Student: What is the target, and where does the binder sit?

Tutor: It is a nuclear transport factor 2 family protein from Alphaproteobacteria. The site spans a helix, nearby loops and several strands.

Student: The target sequence is MTASGYITRACAGAAIMASFLTIGSIAHDAKMEALEAANIKKAIYCMDLLENKLDVDKAAEECFGEPYIQHHPRLEDGRDAVIALFRARAKKYPHYSAHIVRSSASGDLVWLHMHVKRSPEERGGAAVNIFRMKDGKMVEHWGVAMPVPETSKNDNGMF

The starting design, a 63-residue minibinder, is MSEEKRRAIESLKKNEKSLEEFLEESEKSNNSSGFDDGFPLDREDYKDMLEEIREYLKELESE

Here is the predicted structure of the unmutated complex.
Amino acid sequence: MTASGYITRACAGAAIMASFLTIGSIAHDAKMEALEAANIKKAIYCMDLLENKLDVDKAAEECFGEPYIQHHPRLEDGRDAVIALFRARAKKYPHYSAHIVRSSASGDLVWLHMHVKRSPEERGGAAVNIFRMKDGKMVEHWGVAMPVPETSKNDNGMF
Amino acid sequence: MSEEKRRAIESLKKNEKSLEEFLEESEKSNNSSGFDDGFPLDREDYKDMLEEIREYLKELESE
């Protein structure tokens, strides 16, 4: 057995191993991208039910998982508590609307960048809502929001 | 009563207490920046949520 034989087998083995790792990584990435796309689609569907159609009962059935982890500093965890919040808001603001300007996903997380209005007449607010998705249901939430001001230093808008 | 129902009641009571404490504290502390709960939820929105929780608890506990 020659040094050339060892080098040739070692190079072939390394090439085969690299090919399998590359194929496995591509398949994992495609599966993850498909999950991310499905999660974005479901999150958009759910927010449309909650904030445009105001069909809180349907969203309660189809959109929220248990346990539900809440990161809003004034609220506790709980699926039924967040549903109560959406019911109260739908009663108070029967013309609530939300426009999802852009969305993204990374793993089981979905980011929704939204322009929300409590009534058609107001300027509304900019919100980013982040949801952890599990089995096509929202199980964890983070959010930030600020109002759209009357004036801005630039002419680009907030969306 | 079912385990799911029991967990729902427990979670709602915890949220009820937390909202009651927040609303009481915000009334006492009153400062211009801190009293404004910011967007999108203000004090009246939290009061409305609290009312909704109380109504739902009443329904669940009457069954």

How are swaps judged?

Tutor: Structures and effects on binding all come from predictions, not measurements. Each variant is compared with the reference, the best design so far.

Student: Binder loop residues D36 and D37 have no stable target contacts. Does D36S/D37G increase predicted binding, decrease it or leave it unchanged?

Tutor: It decreases greatly, leaving no reliable pose. Contacts don't explain this; the loop's shape may depend on these residues.

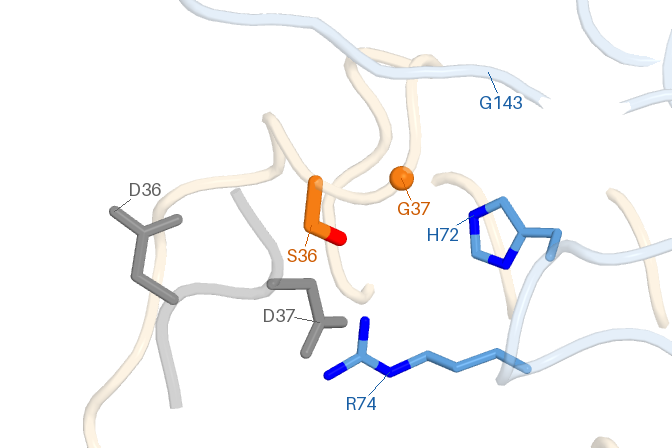
D36S/D37G overlaid near target H72, R74 and G143, with old side chains gray, new ones orange and target residues blue. Throughout, dashed lines are the polar contacts of just the one model drawn; the discussion ignores those that don't recur across predictions.

Student: Binder P40 rests on target A145, and L41 on target L85. Is predicted binding lost with P40Y/L41T?

Tutor: Yes, it declines. The pose shifts, and Y40 reaches target V116, R118, G124 and G125, but T41 only grazes L85. The shorter, more polar threonine may cost more than tyrosine adds.

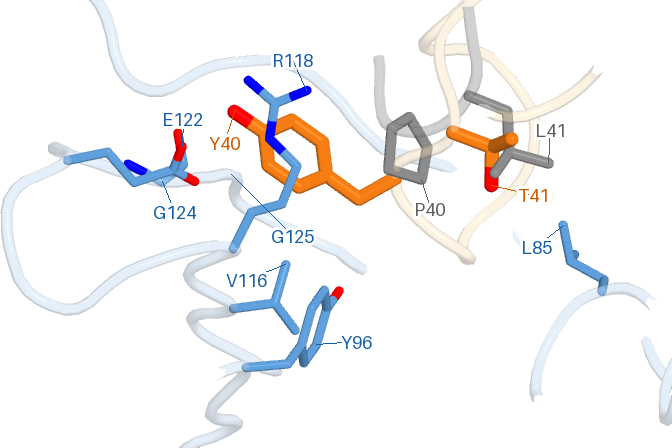
P40Y/L41T with target L85, V116, R118 and G124.

Student: Does D36S/P40Y, changing the contact-free aspartate and the proline against target A145, improve predicted affinity?

Tutor: No, it drops sharply, without a credible pose. D36S recurs from the first variant, though neither isolates it.

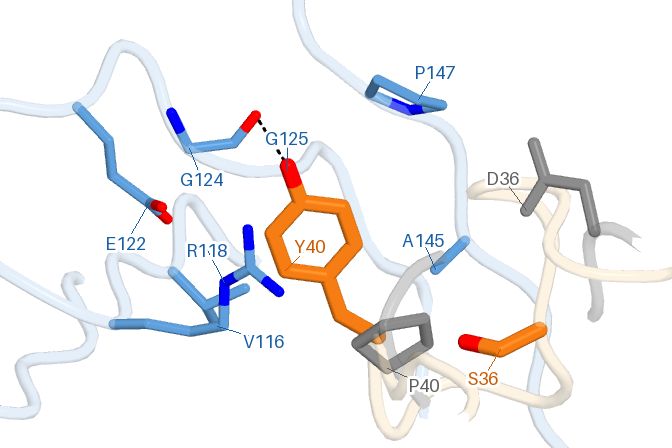
D36S/P40Y with target V116, R118 and A145.

Student: Binder F35, like D36 and D37, has no lasting target contact. Tighter or looser after F35I/D36S/D37G?

Tutor: Much looser, by prediction, with no dependable pose. Adding isoleucine fails to rescue the first variant.

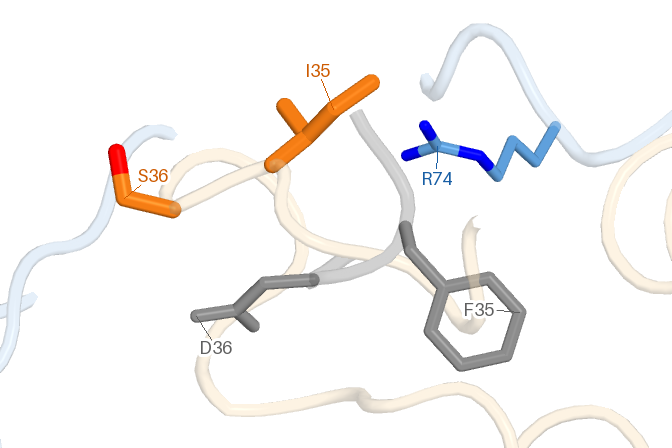
F35I and D36S overlaid near target R74.

Student: D37G/P40Y/Y56R changes the contact-free D37, the proline on target A145, and a tyrosine against target D80. How would you classify predicted binding?

Tutor: Increased, and this becomes the reference. The pose shifts: Y40 covers target V116, R118, G124, G125 and P147, hydrogen bonding to the G124 backbone, while binder F39 moves against target H72. The backbones of binder D36 and G38 bond to target H72 and N129. R56 has no stable contact. Glycine plausibly lets the loop settle while tyrosine anchors it, but the swaps share the credit.

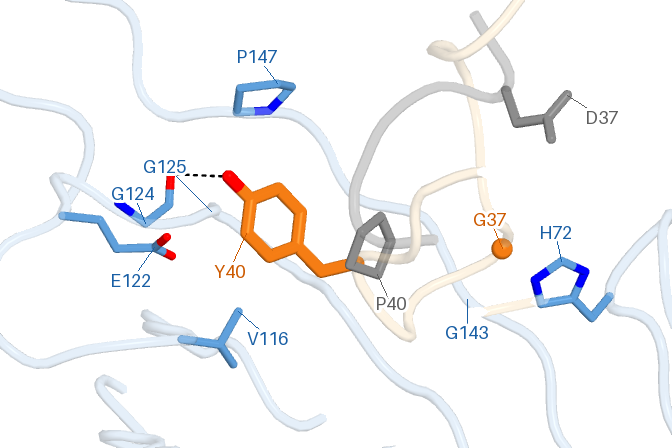
P40Y and D37G with target H72, V116, G124 and P147.

Student: Binder D36 now has that backbone bond to target H72, and L41 still meets L85. Is predicted binding lost with D36S/L41T?

Tutor: Yes, heavily. T41 keeps its contact, but S36 only brushes H72, and binder S11 and N15 lose their bonds to the target D77 backbone. Aspartate may help position the loop.

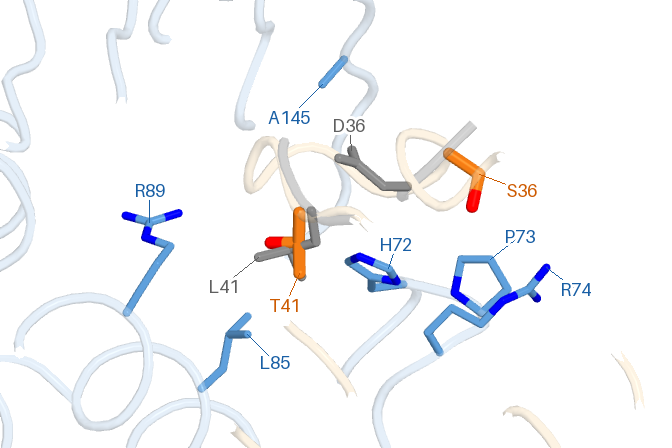
D36S/L41T with target H72, R74 and L85.

Student: Binder A8 grazes target D80, and G34 has no stable partner. Does A8L/G34P improve predicted affinity?

Tutor: No, it drops. L8 leans on D80, but binder L12 loses that contact and N15 loses its bond to the target E76 backbone. P34 finds no partner. Leucine may nudge the helix, or proline may constrain the loop.

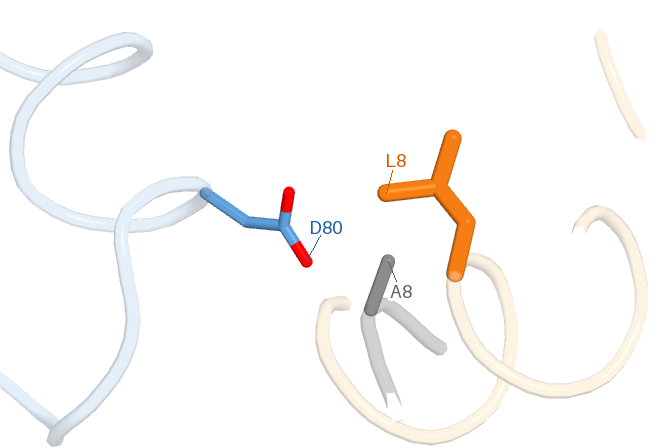
A8L beside target D80.

Student: Binder F39 sits among target H72, V82, L85, F86 and H141, and Y40 covers the V116 patch. Tighter or looser after F39Y/Y40P?

Tutor: Far looser, as modelled. The pose shifts, Y39 takes over the V116 patch, and P40 merely skims target R118. The backbone bonds to H72 and N129 disappear. One ring apparently cannot do both jobs.

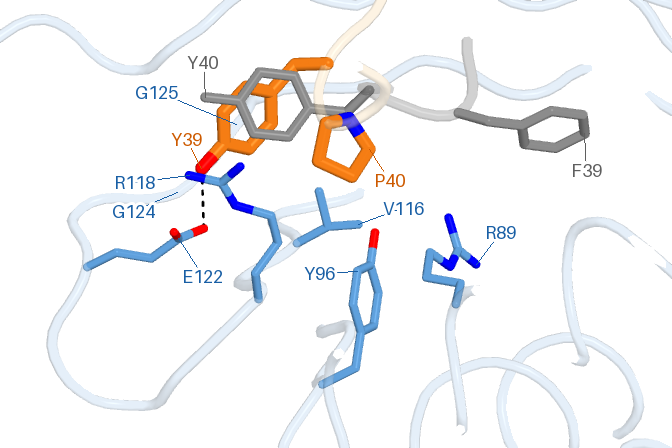
F39Y/Y40P with target V116, R118 and E122, the old binder laid onto the new pose.

Student: Binder N15 hydrogen bonds to the backbone of target E76 and D77, and L41 touches L85. How does N15K/L41Q affect predicted binding?

Tutor: It decreases greatly, and no convincing pose emerges. Lysine probably cannot copy the short amide's bonds, while glutamine puts a polar group against a hydrophobic surface.

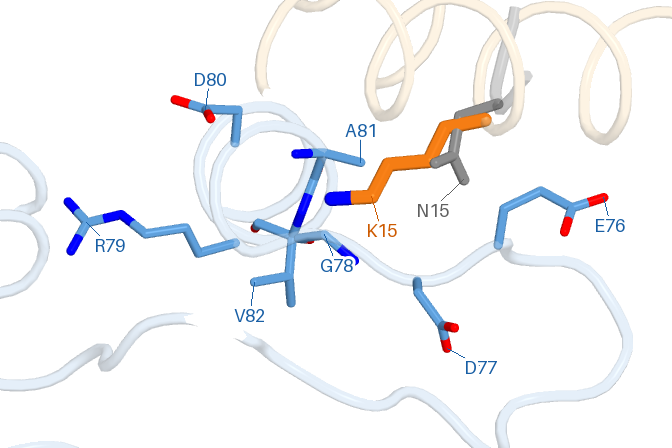
N15K overlaid near target E76, D77 and A81.

Student: N15K/D45S changes that same asparagine and an aspartate that pairs with target K92 and bonds to Y93. Is predicted binding lost?

Tutor: Yes, severely, with no trustworthy pose. Serine cannot form the salt bridge, so either swap could be responsible.

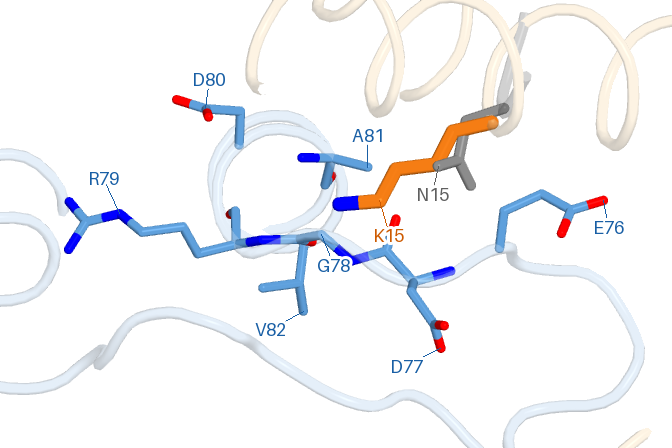
N15K overlaid near target E76, D77 and G78.

Student: Binder F22 lies against target R74, and L41 against L85. Does F22I/L41M improve predicted affinity?

Tutor: No, it falls. Both contacts survive, but binder F39 and Y46 no longer rest against target H72, and Y40 leaves P147. Side-chain shape seems to matter even when hydrophobicity is kept.

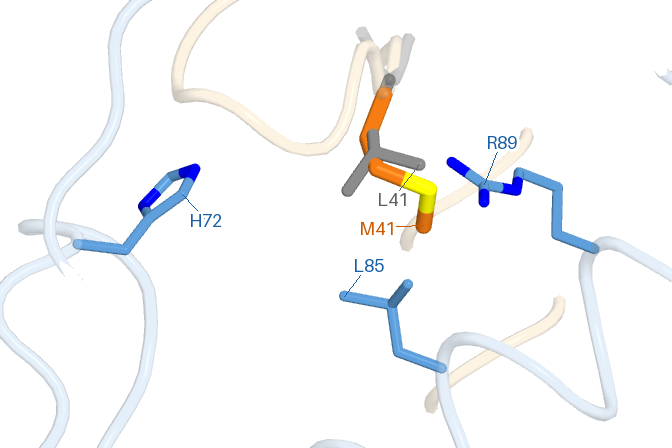
L41M with target H72, L85 and R89.

Student: Binder L12 touches target D80 and A81, D42 pairs with R118, and E52 pairs with K91 while resting on A84 and R87. Tighter or looser after L12Y/D42E/E52K?

Tutor: Much looser in the prediction, which finds no reliable pose. Lysine facing K91 and R87 could be repelled, though the bulkier tyrosine or longer acid may contribute.

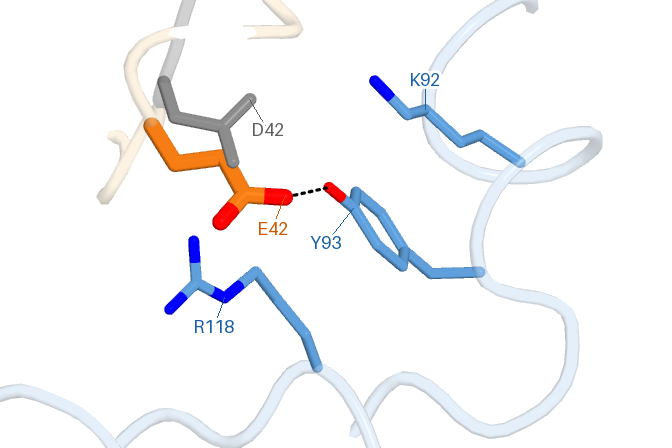
D42E with target K92, Y93 and R118.

Student: F39K/D45N/E52V replaces the ring beside target F86 and the acids paired with K92 and K91. Is predicted binding increased, decreased or unchanged?

Tutor: Greatly decreased, without a credible pose. Putting a charge in a largely hydrophobic pocket and removing salt bridges could both hurt.

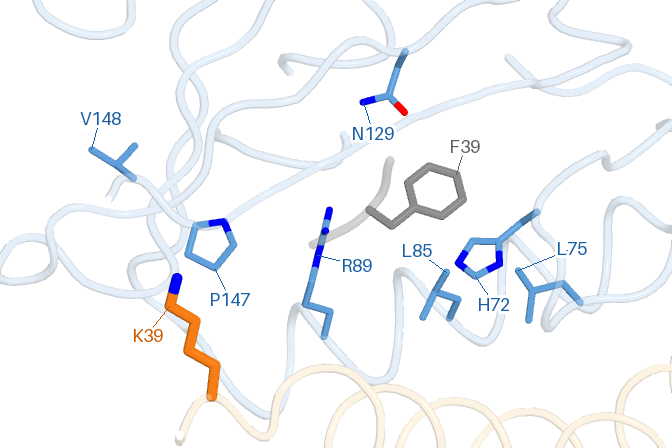
F39K overlaid near target H72, L75, L85 and R89.

Student: Binder F35 grazes target A145, G37 lies lightly by H72 and P73, and F39 fills its pocket. Is predicted binding lost with F35Y/G37A/F39Y?

Tutor: No, it is roughly preserved, and the reference stays. Y35 meets target M146, and A37 sits against H72 and P73. Y39 stays in the pocket, adding hydrogen bonds to Q70 and H141. With Y40 present, the pocket seems to accept either ring.

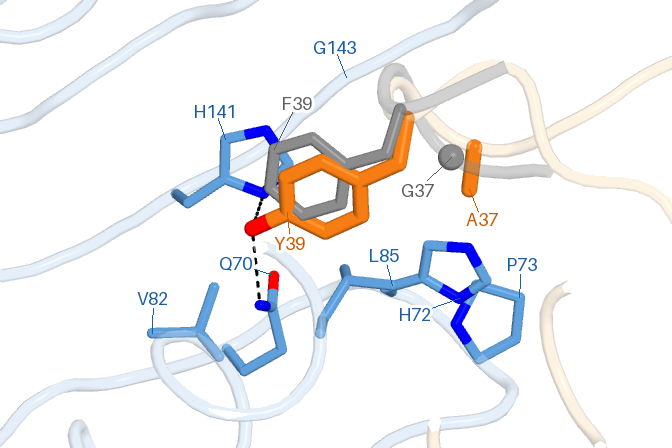
F39Y and G37A with target Q70, H72, P73 and H141.

Student: D36S/G37S/Y40F changes the binder residues beside target H72 and the tyrosine bonded to G124. Does predicted affinity improve?

Tutor: No, it drops steeply. S36 forms a backbone bond with target A145 instead, and S37 meets H72 and P73. F40 covers the V116 patch but lacks the hydroxyl for G124, and binder G38 loses its bond to N129. The loop appears to sit less well, though no single swap can be blamed.

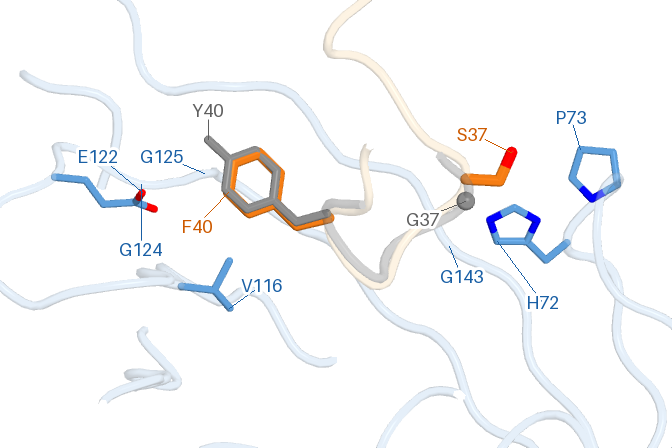
Y40F and G37S with target H72, P73, V116 and G124.

Student: Binder K14 lies along target E76, and E52 pairs with K91. Tighter or looser after K14M/E52L?

Tutor: Far looser, by prediction, with no dependable pose. Both swaps remove a charge facing an opposite one, which hydrophobic contact probably cannot replace.

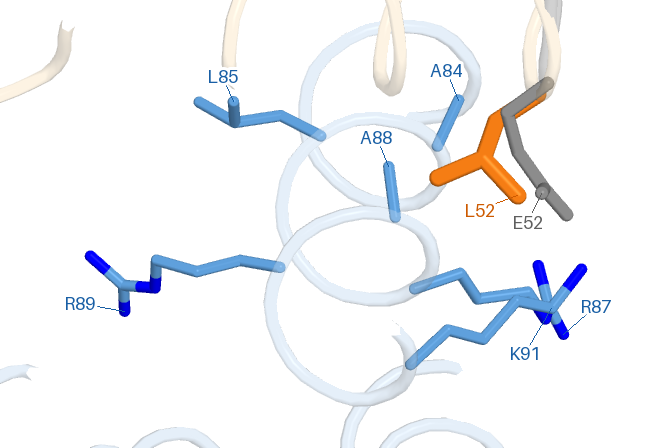
E52L overlaid near target A84, R87 and K91.

Student: Binder S26 has no stable target contact, and S33 just brushes target R74. How would you classify predicted binding with S26A/S33G?

Tutor: Increased, making this the reference. A26 still has no partner and G33 still only brushes R74, so their contacts don't explain it. Alanine may steady the first helix, or glycine may ease the turn into the loop.

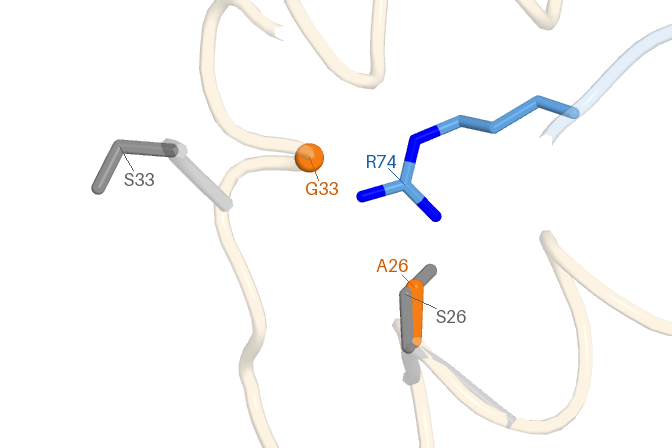
S26A/S33G near target R74, the old binder laid onto the new pose.

Student: Which design is best overall?

Tutor: That one, carrying S26A/S33G/D37G/P40Y/Y56R. It is predicted to bind far better than the start, with a confidently modelled interface.

Its sequence is MSEEKRRAIESLKKNEKSLEEFLEEAEKSNNSGGFDGGFYLDREDYKDMLEEIRERLKELESE

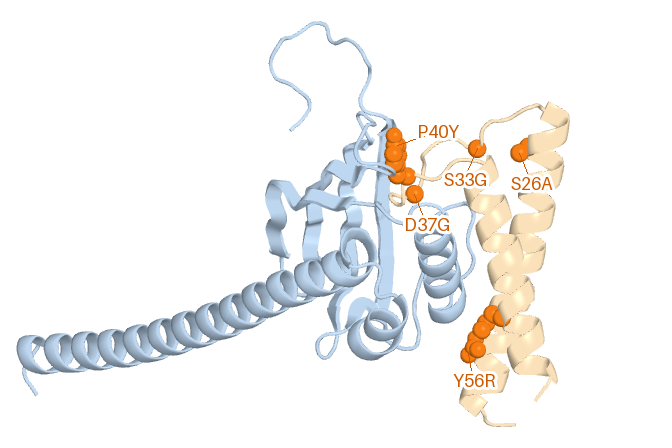
The final complex, target pale blue and binder pale orange, with side chains that differ from the start as orange spheres.

Student: What does this target want from a binder?

Tutor: The predictions favor neighboring aromatic rings on the binder loop: phenylalanine or tyrosine at 39, in the pocket by target H72, L85 and F86, and tyrosine at 40, covering V116 and bonding to G124. Around them they favor a small residue at 37, leucine at 41 against target L85, and aspartate at 36, which finally also pairs with target R74.

On the first helix, binder N15 bonds to the target's E76 and D77 backbone, K14 lies along E76, and F22 covers R74. Farther on, binder acids at 42, 45, 48, 52 and 55 meet target R118, K92, K91 and R87, while M49 rests on L75, A81 and L85.

The predictions argue against serine at 36, lysine at 15 or 39, polar residues at 41, and removing the acids at 45 or 52. Since swaps always came in groups, each preference remains an inference.